Mutating a minibinder against an ASCH domain-containing protein

A phenylalanine at the very end of the chain marks this site on the target, an ASCH domain-containing protein. Nearby, strands and loops present hydrophobic side chains edged with arginine and lysine. All structures and binding effects here come from computation, not from bench measurements.

Target: MKCLSVSQPYADLIIQGKKTVELRTWNTKFRGEFLVHAPLVIKTEVCKKLGIDKESLRTGVIIGRAELYDVKVYNTAKELKSDYSKHLASSEFLDHKYGFLLKNPKELRVPIPYKGSLGIF

Starting binder: VSKEDFEYFEDILYFAFRKMSKNPKNTFKDYFNTGLIVALAVFGNEADKEDIERYIRRFIKKQLALQ

Modelled complex:
Amino acid sequence: MKCLSVSQPYADLIIQGKKTVELRTWNTKFRGEFLVHAPLVIKTEVCKKLGIDKESLRTGVIIGRAELYDVKVYNTAKELKSDYSKHLASSEFLDHKYGFLLKNPKELRVPIPYKGSLGIF
Amino acid sequence: VSKEDFEYFEDILYFAFRKMSKNPKNTFKDYFNTGLIVALAVFGNEADKEDIERYIRRFIKKQLALQ
């Protein structure tokens, strides 16, 4: 199984099913289930824009799984903005051409500590 | 425990133990404790603890034999 790190608050939004597109600057041929990891970094400006209390967010943990079923290519900023309701990303992501299309999020009952260190897992 | 949840548990164990095997200082106890954390994450308190612990020990031995 693969693991993808997604900065908060976006990791929680994926697991809650509110964010169905994850934006990246790179493509992948991978399709299938993956573990969602929330690293220590929190995108504070995004929290403010979305009205999310950053102190409520889990970090340094695997929080659940989701399924990557396709990759959408955004060729223009207009195309990207038209999907705002799906990716919830701020304007800093305008150069991110690849939208990872996500479904079937499932939250773990208890998050698993994981800081990307080999010594923990 | 459902068959789906058990497969999820196994998939996460495999991921975690592959990562841990890159550090040769990890002991059998380190793997076992990680296995318990994963079991709690997937099953909560629904699984039979003795069955899960026995399974985790066998899984660790199998994984270490493949190193």
């Amino acid at each position: 199984m693969k693991c993808l790190s997604v900065s908060q608050p976006y990791a929680d939004l994926i697991i809650q099913g509110k964010k169905t597109v994850e934006l990246r600057t790179w493509n992948t041929k991978f399709r299938g289930e993956f573990l969602v990891h929330a690293p220590l970094v929190i995108k504070t400006e995004v929290c403010k824009k979305l009205g999310i209390d950053k102190e409520s967010l889990r970090t340094g943990v695997i929080i659940g799984r989701a399924e990557l079923y396709d990759v959408k290519v955004y060729n223009t900023a207009k195309e990207l903005k038209s999907d705002y309701s799906k990716h919830l990303a701020s304007s800093e992501f305008l150069d991110h051409k690849y939208g990872f299309l996500l479904k079937n999020p499932k939250e773990l009952r208890v998050p698993i500590p994981y800081k990307g260190s080999l010594g923990i897992f | 425990v459902s068959k789906e949840d058990f497969e999820y548990f196994e998939d996460i164990l495999y991921f975690a133990f592959r990562k841990m095997s890159k550090n040769p200082k990890n002991t059998f106890k380190d793997y076992f404790n990680t296995g318990l954390i994963v079991a709690l994450a997937v099953f909560g308190n629904e699984a039979d603890k003795e069955d899960i612990e026995r399974y985790i020990r066998r899984f660790i031995k199998k994984q270490l034999a493949l190193q």

The 67-residue binder lays helix 1 across the target's Leu35, Leu108 and Ile112, while the end of helix 2 meets the loop carrying Arg109 and Val110. Each mutant is built on and compared with the incumbent, the best design so far.

1. Y8F changes a helix 1 tyrosine that rests on the target's Arg65, Lys106 and Leu108. In the prediction it seems to help binding greatly, and becomes the incumbent. Phe8 keeps those neighbours and adds target Leu35, while binder Asp5 gains a salt bridge to Arg109 and binder Ala41 a backbone hydrogen bond to Val110. Without its hydroxyl, the ring probably settles better into this greasy spot.

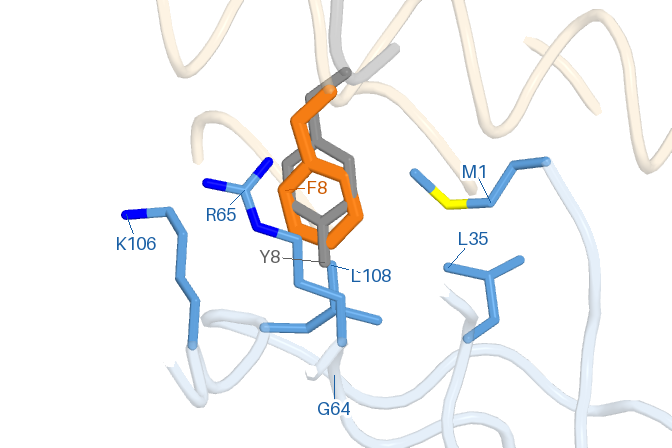
Y8F near target Leu35, Arg65, Lys106 and Leu108, with the old side chain gray, the new one orange and target residues blue. In every panel, a dashed line is a polar contact in that particular model; the text goes by what most predictions agree on, which may be fewer bonds.

2. E4T replaces a helix 1 glutamate paired with target Arg65, and F8E replaces the ring just introduced. The prediction is a much looser binder, so both are dropped. Thr4 holds no lasting contact, and Glu8 forms salt bridges with Arg65 and Lys106 but leaves Leu35 and Leu108. Charge pairing apparently cannot cover the combined losses.

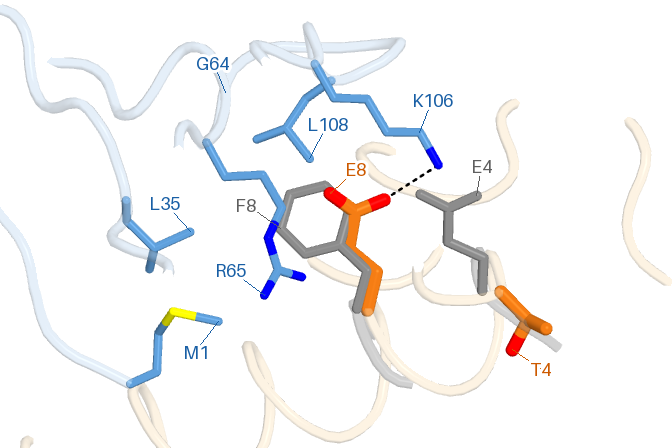
F8E and E4T near target Leu35, Arg65, Lys106 and Leu108.

3. A41G trims a helix 2 alanine touching target Leu108 and Ile112, and L66K changes a helix 3 leucine with no lasting target contact. The mutant is expected to bind more strongly and becomes the incumbent. Gly41 loses the packing but keeps its backbone hydrogen bonds to Arg109 and Val110, binder Val38 now reaches Ile112, and Lys66 stays clear. Removing the methyl may let helix 2 sit closer, though neither mutation is tested alone.

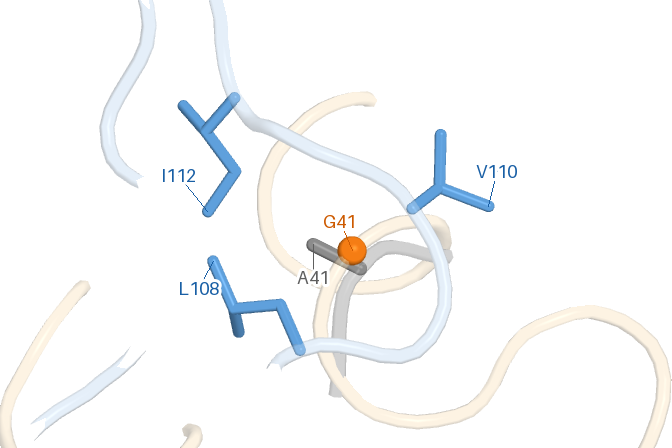
A41G beside target Leu108, Val110 and Ile112.

4. N33K in helix 2 and K61R in helix 3 alter binder residues that make no sustained contact with the target. Computed binding comes out about equal, and the incumbent stays. Neither replacement engages the target either, which probably explains the indifference.

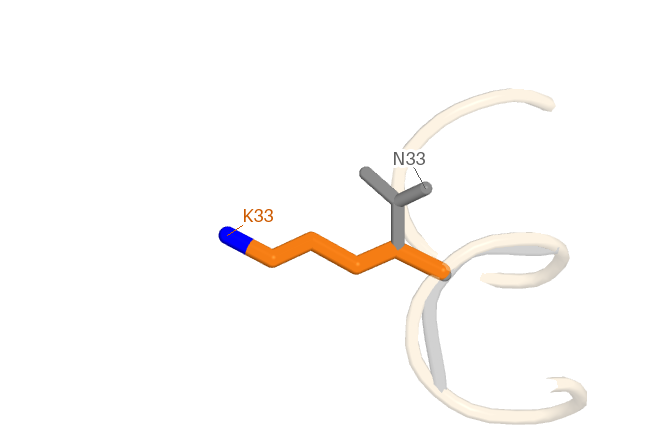
N33K, with no target residue close enough to draw.

5. L40K changes a helix 2 leucine lying against target Val110, and K66L restores the leucine in helix 3, off the interface. The pair appears neutral in the modelling and is not kept. Lys40 still leans on Val110, plausibly using its hydrocarbon stem as leucine would.

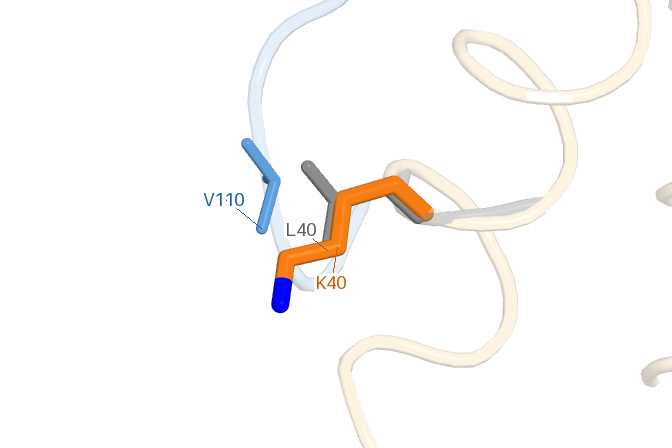
L40K beside target Val110.

6. K19R swaps a helix 1 lysine that only grazes target Tyr114. It seems not to matter for predicted binding, so lysine stays. Arg19 brushes Tyr114 and Phe121, apparently too lightly for the choice of cation to count.

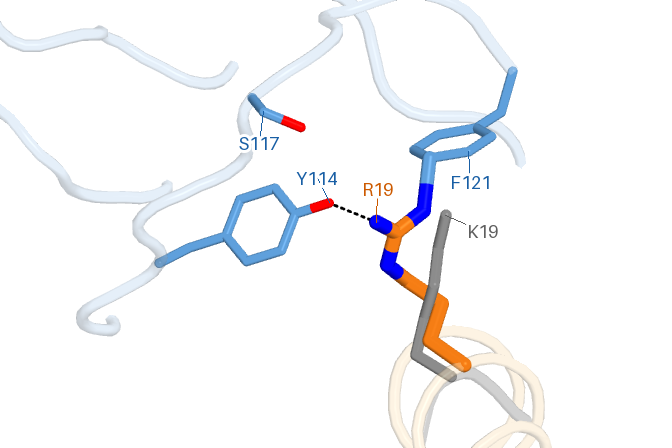
K19R near target Tyr114, Ser117 and Phe121.

7. N33K returns, away from the interface, with E46D, which shortens a binder loop glutamate salt-bridged to target Arg109. The binder is predicted to be neither tighter nor looser, and the incumbent stands. Asp46 preserves the bridge, and binder Phe43 gains a backbone hydrogen bond to Arg109. Either acid seems able to meet that flexible arginine.

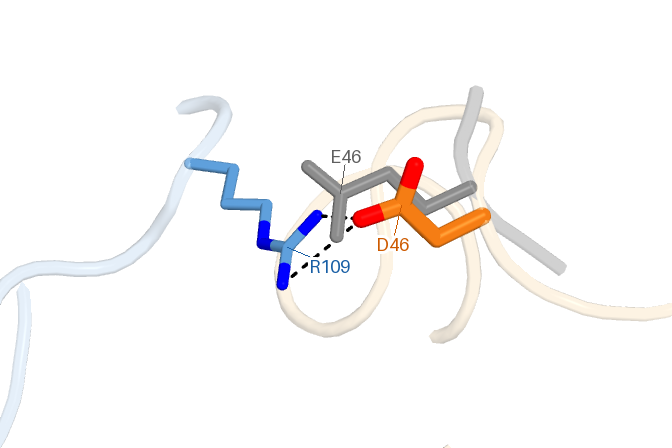
E46D beside target Arg109.

8. I12V shortens a helix 1 isoleucine packed against target Leu35 and Ile112, and E46D again shortens the partner of Arg109. This mutant is expected to bind more weakly and is dropped. Val12 hardly reaches either hydrophobic residue, while Asp46 keeps its bridge. Since E46D was tolerated in mutant 7, the likelier cause is a gap left by valine.

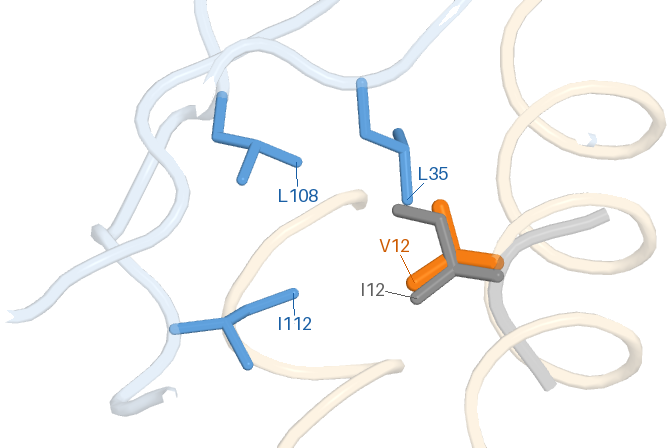
I12V near target Leu35, Leu108 and Ile112.

9. L40V and V42D alter helix 2, where Leu40 touches target Val110 and Val42 hydrogen-bonds to Arg109 through its backbone. Computed binding comes out far weaker, and neither is kept. Both contacts survive, but binder Phe8 slips off Gly64 and Lys106. The contacts do not fully explain the drop; a poorly exposed charge or valine's low helix propensity could disturb the binder's shape.

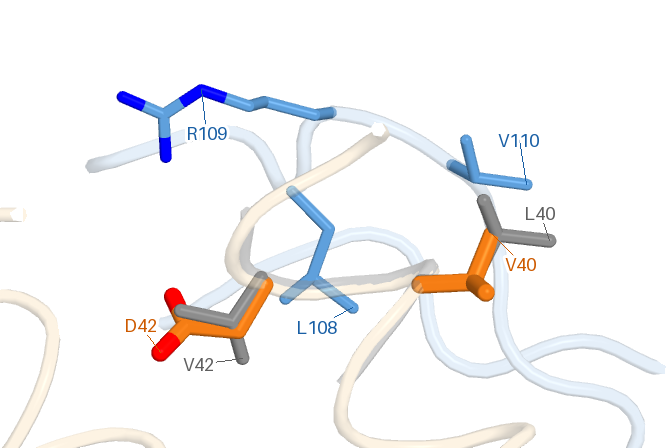
V42D and L40V near target Leu108, Arg109 and Val110.

10. F8Y restores the hydroxyl to the ring over target Leu35, Gly64 and Leu108, and G41I enlarges the glycine bonded to the backbone of Arg109 and Val110. In the modelling they appear to compromise binding severely, and both are discarded. No reliable bound arrangement emerges. Isoleucine could crowd that close backbone approach, but tyrosine was also the poorer residue in mutant 1.

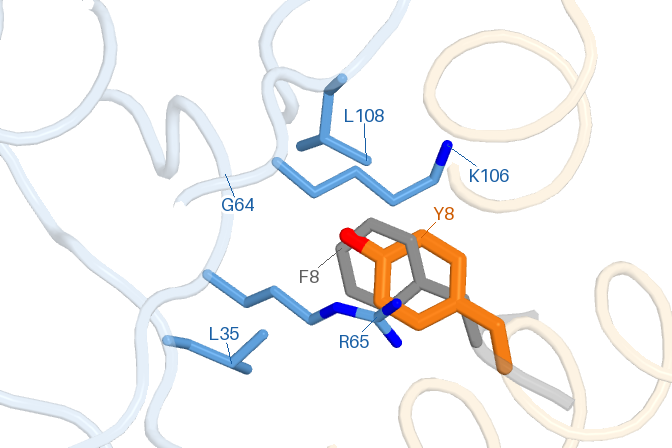
F8Y laid onto the earlier design's pose, near target Leu35, Gly64, Arg65, Lys106 and Leu108.

11. V38L enlarges a helix 2 valine touching target Ile112, and E46Y replaces the loop acid paired with Arg109. The pair seems to hurt predicted binding badly and is dropped. Leu38 reaches Phe121 as well as Ile112, but binder Ile12 loses Ile112, and Tyr46 finds no lasting partner. The missing salt bridge and the shifted packing may both contribute.

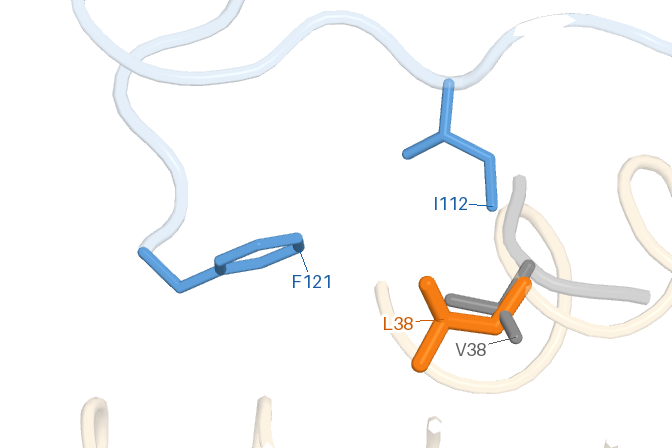
V38L beside target Ile112 and Phe121.

12. F43L and G44Y change the end of helix 2 and the following loop, where both residues only skim target Arg109. The likely result, by computation, is a far looser binder, so the incumbent stays. The mutant cannot be placed on the target with confidence. Such light contacts explain little; perhaps the binder's turn needs glycine's flexibility, or its fold needs Phe43.

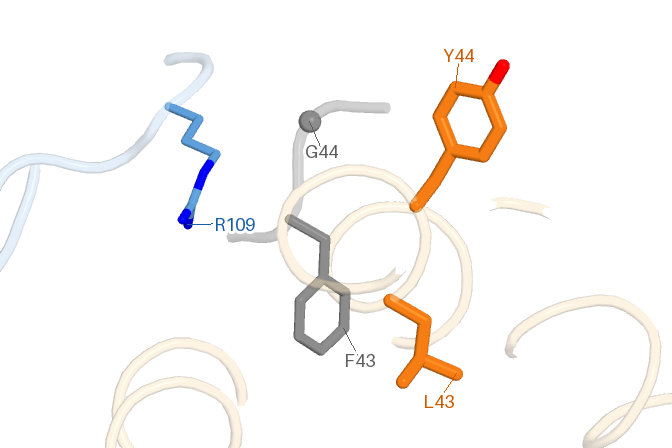
G44Y and F43L laid onto the earlier design's pose, near target Arg109.

13. D11Y replaces a helix 1 aspartate that touches target Met1 and sits near the like charge of target Glu33. The mutant is expected to bind more weakly and is not kept. Tyr11 still touches Met1 and removes the possible repulsion, while binder Glu4 loses its packing on Lys106. The contacts give no clear reason, though the bulky ring may nudge the helix.

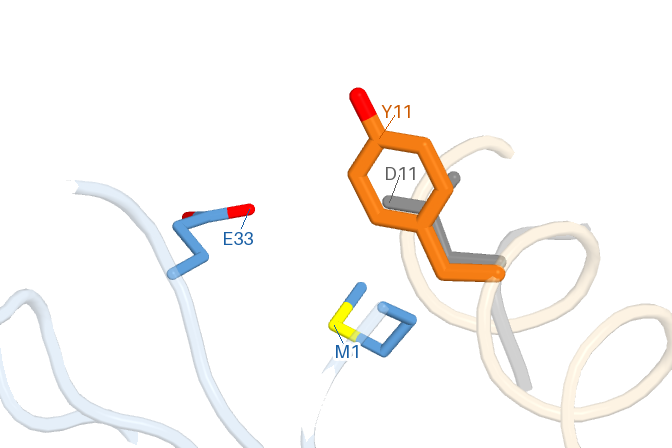
D11Y beside target Met1 and Glu33.

14. A16F enlarges a helix 1 alanine with no lasting target contact in the incumbent, and L40K revisits the leucine on target Val110. Computed binding comes out stronger, and this mutant becomes the incumbent. Phe16 nestles against Ile62, Ile112 and Tyr114, and binder Lys19 settles on Tyr114, although binder Val38 leaves Ile112. Lys40 keeps Val110 and was part of a neutral pair in mutant 5, so the ring filling spare hydrophobic space is the likelier cause.

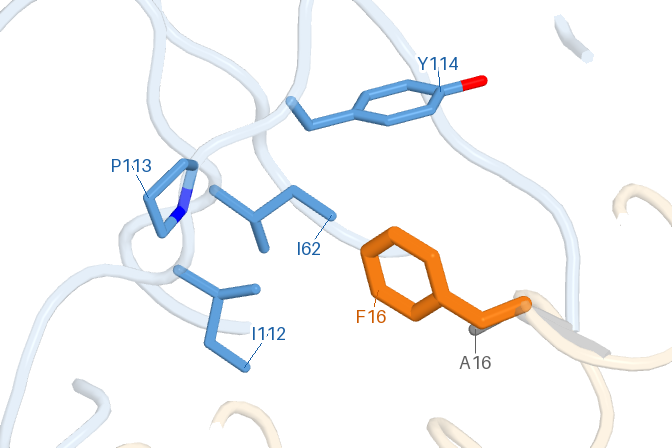
A16F among target Ile62, Ile112, Pro113 and Tyr114.

15. F15S removes a helix 1 ring packed on target Cys3, Leu35 and Tyr114, and F43A removes one that grazes Arg109. The modelling suggests a heavy loss of binding, and both are rejected. Ser15 hydrogen-bonds to the backbone of Met1 but abandons the hydrophobic patch, and binder Ile12 and Lys19 lose packing too. That is probably a poor trade, though Ala43 may also weaken the binder's fold.

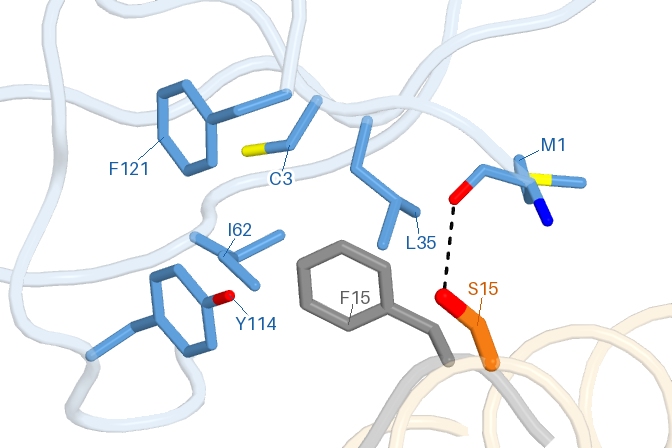
F15S near target Met1, Cys3, Leu35, Ile62, Tyr114 and Phe121.

16. F8A and I12V shrink helix 1 residues that share target Leu35 and also touch Leu108 and Ile112, respectively. They seem to hurt predicted binding and are dropped. Ala8 merely brushes Arg65, and Val12 again falls short of Leu35 and Ile112. The smaller side chains presumably leave the hydrophobic centre underfilled.

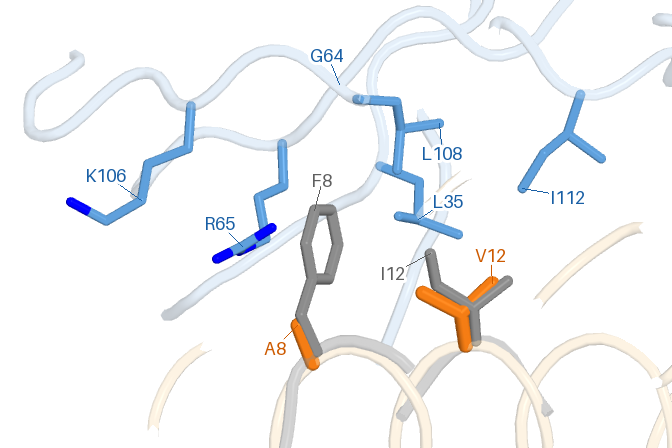
F8A and I12V near target Leu35, Arg65, Leu108 and Ile112.

17. F8Y again changes the ring spanning target Leu35 to Lys106, and D11N neutralises the aspartate near target Met1 and Glu33. The prediction is a looser binder, so the incumbent stays. Tyr8 hydrogen-bonds to the backbone of Arg65 but loses Leu35, Gly64 and Lys106, while Asn11 keeps Met1. The hydroxyl may hold the ring out of its best position, in line with mutant 1, though Asn11 could share the blame.

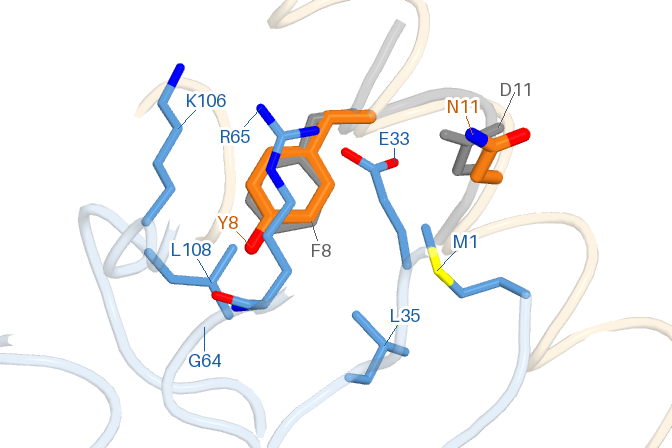
F8Y and D11N near target Met1, Glu33, Leu35, Arg65 and Lys106.

The best design overall is mutant 14, carrying Y8F, A16F, L40K, A41G and L66K. It is predicted to bind far better than the starting design, with a confidently modelled interface.

Final binder: VSKEDFEFFEDILYFFFRKMSKNPKNTFKDYFNTGLIVAKGVFGNEADKEDIERYIRRFIKKQLAKQ

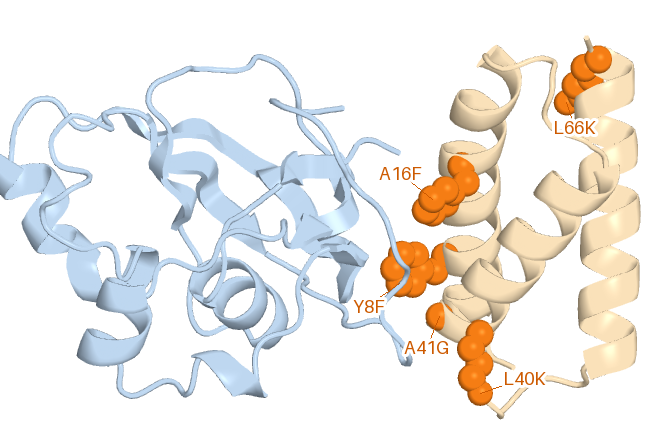
The final complex, with the target pale blue, the binder pale orange and side chains that differ from the start as orange spheres.

So what does this target want? The predictions favor a well-filled hydrophobic face on binder helix 1: Phe8 on the target's Leu35 and Leu108, Ile12 on Leu35 and Ile112, Phe15 on Cys3, Leu35 and Tyr114, and Phe16 on Ile62, Ile112 and Tyr114. They also favor a tiny residue at binder position 41, whose backbone pairs with the target's Arg109 and Val110. Around the rim, binder acids suit the target's positive charges, with Glu4 meeting Arg65, Asp5 meeting Lys106 and Arg109, and glutamate or aspartate at 46 meeting Arg109.

Binder positions 19, 33, 40, 61 and 66 appear to tolerate some change, though the mutant with valine at 40 fared badly. The predictions argue against shrinking or polarising the hydrophobic face, and against tyrosine at 8 or 11. Also be wary of bulk at 38 or 41, remodelling positions 42 to 44, or losing the acid at 46, although the evidence there comes only from paired mutations.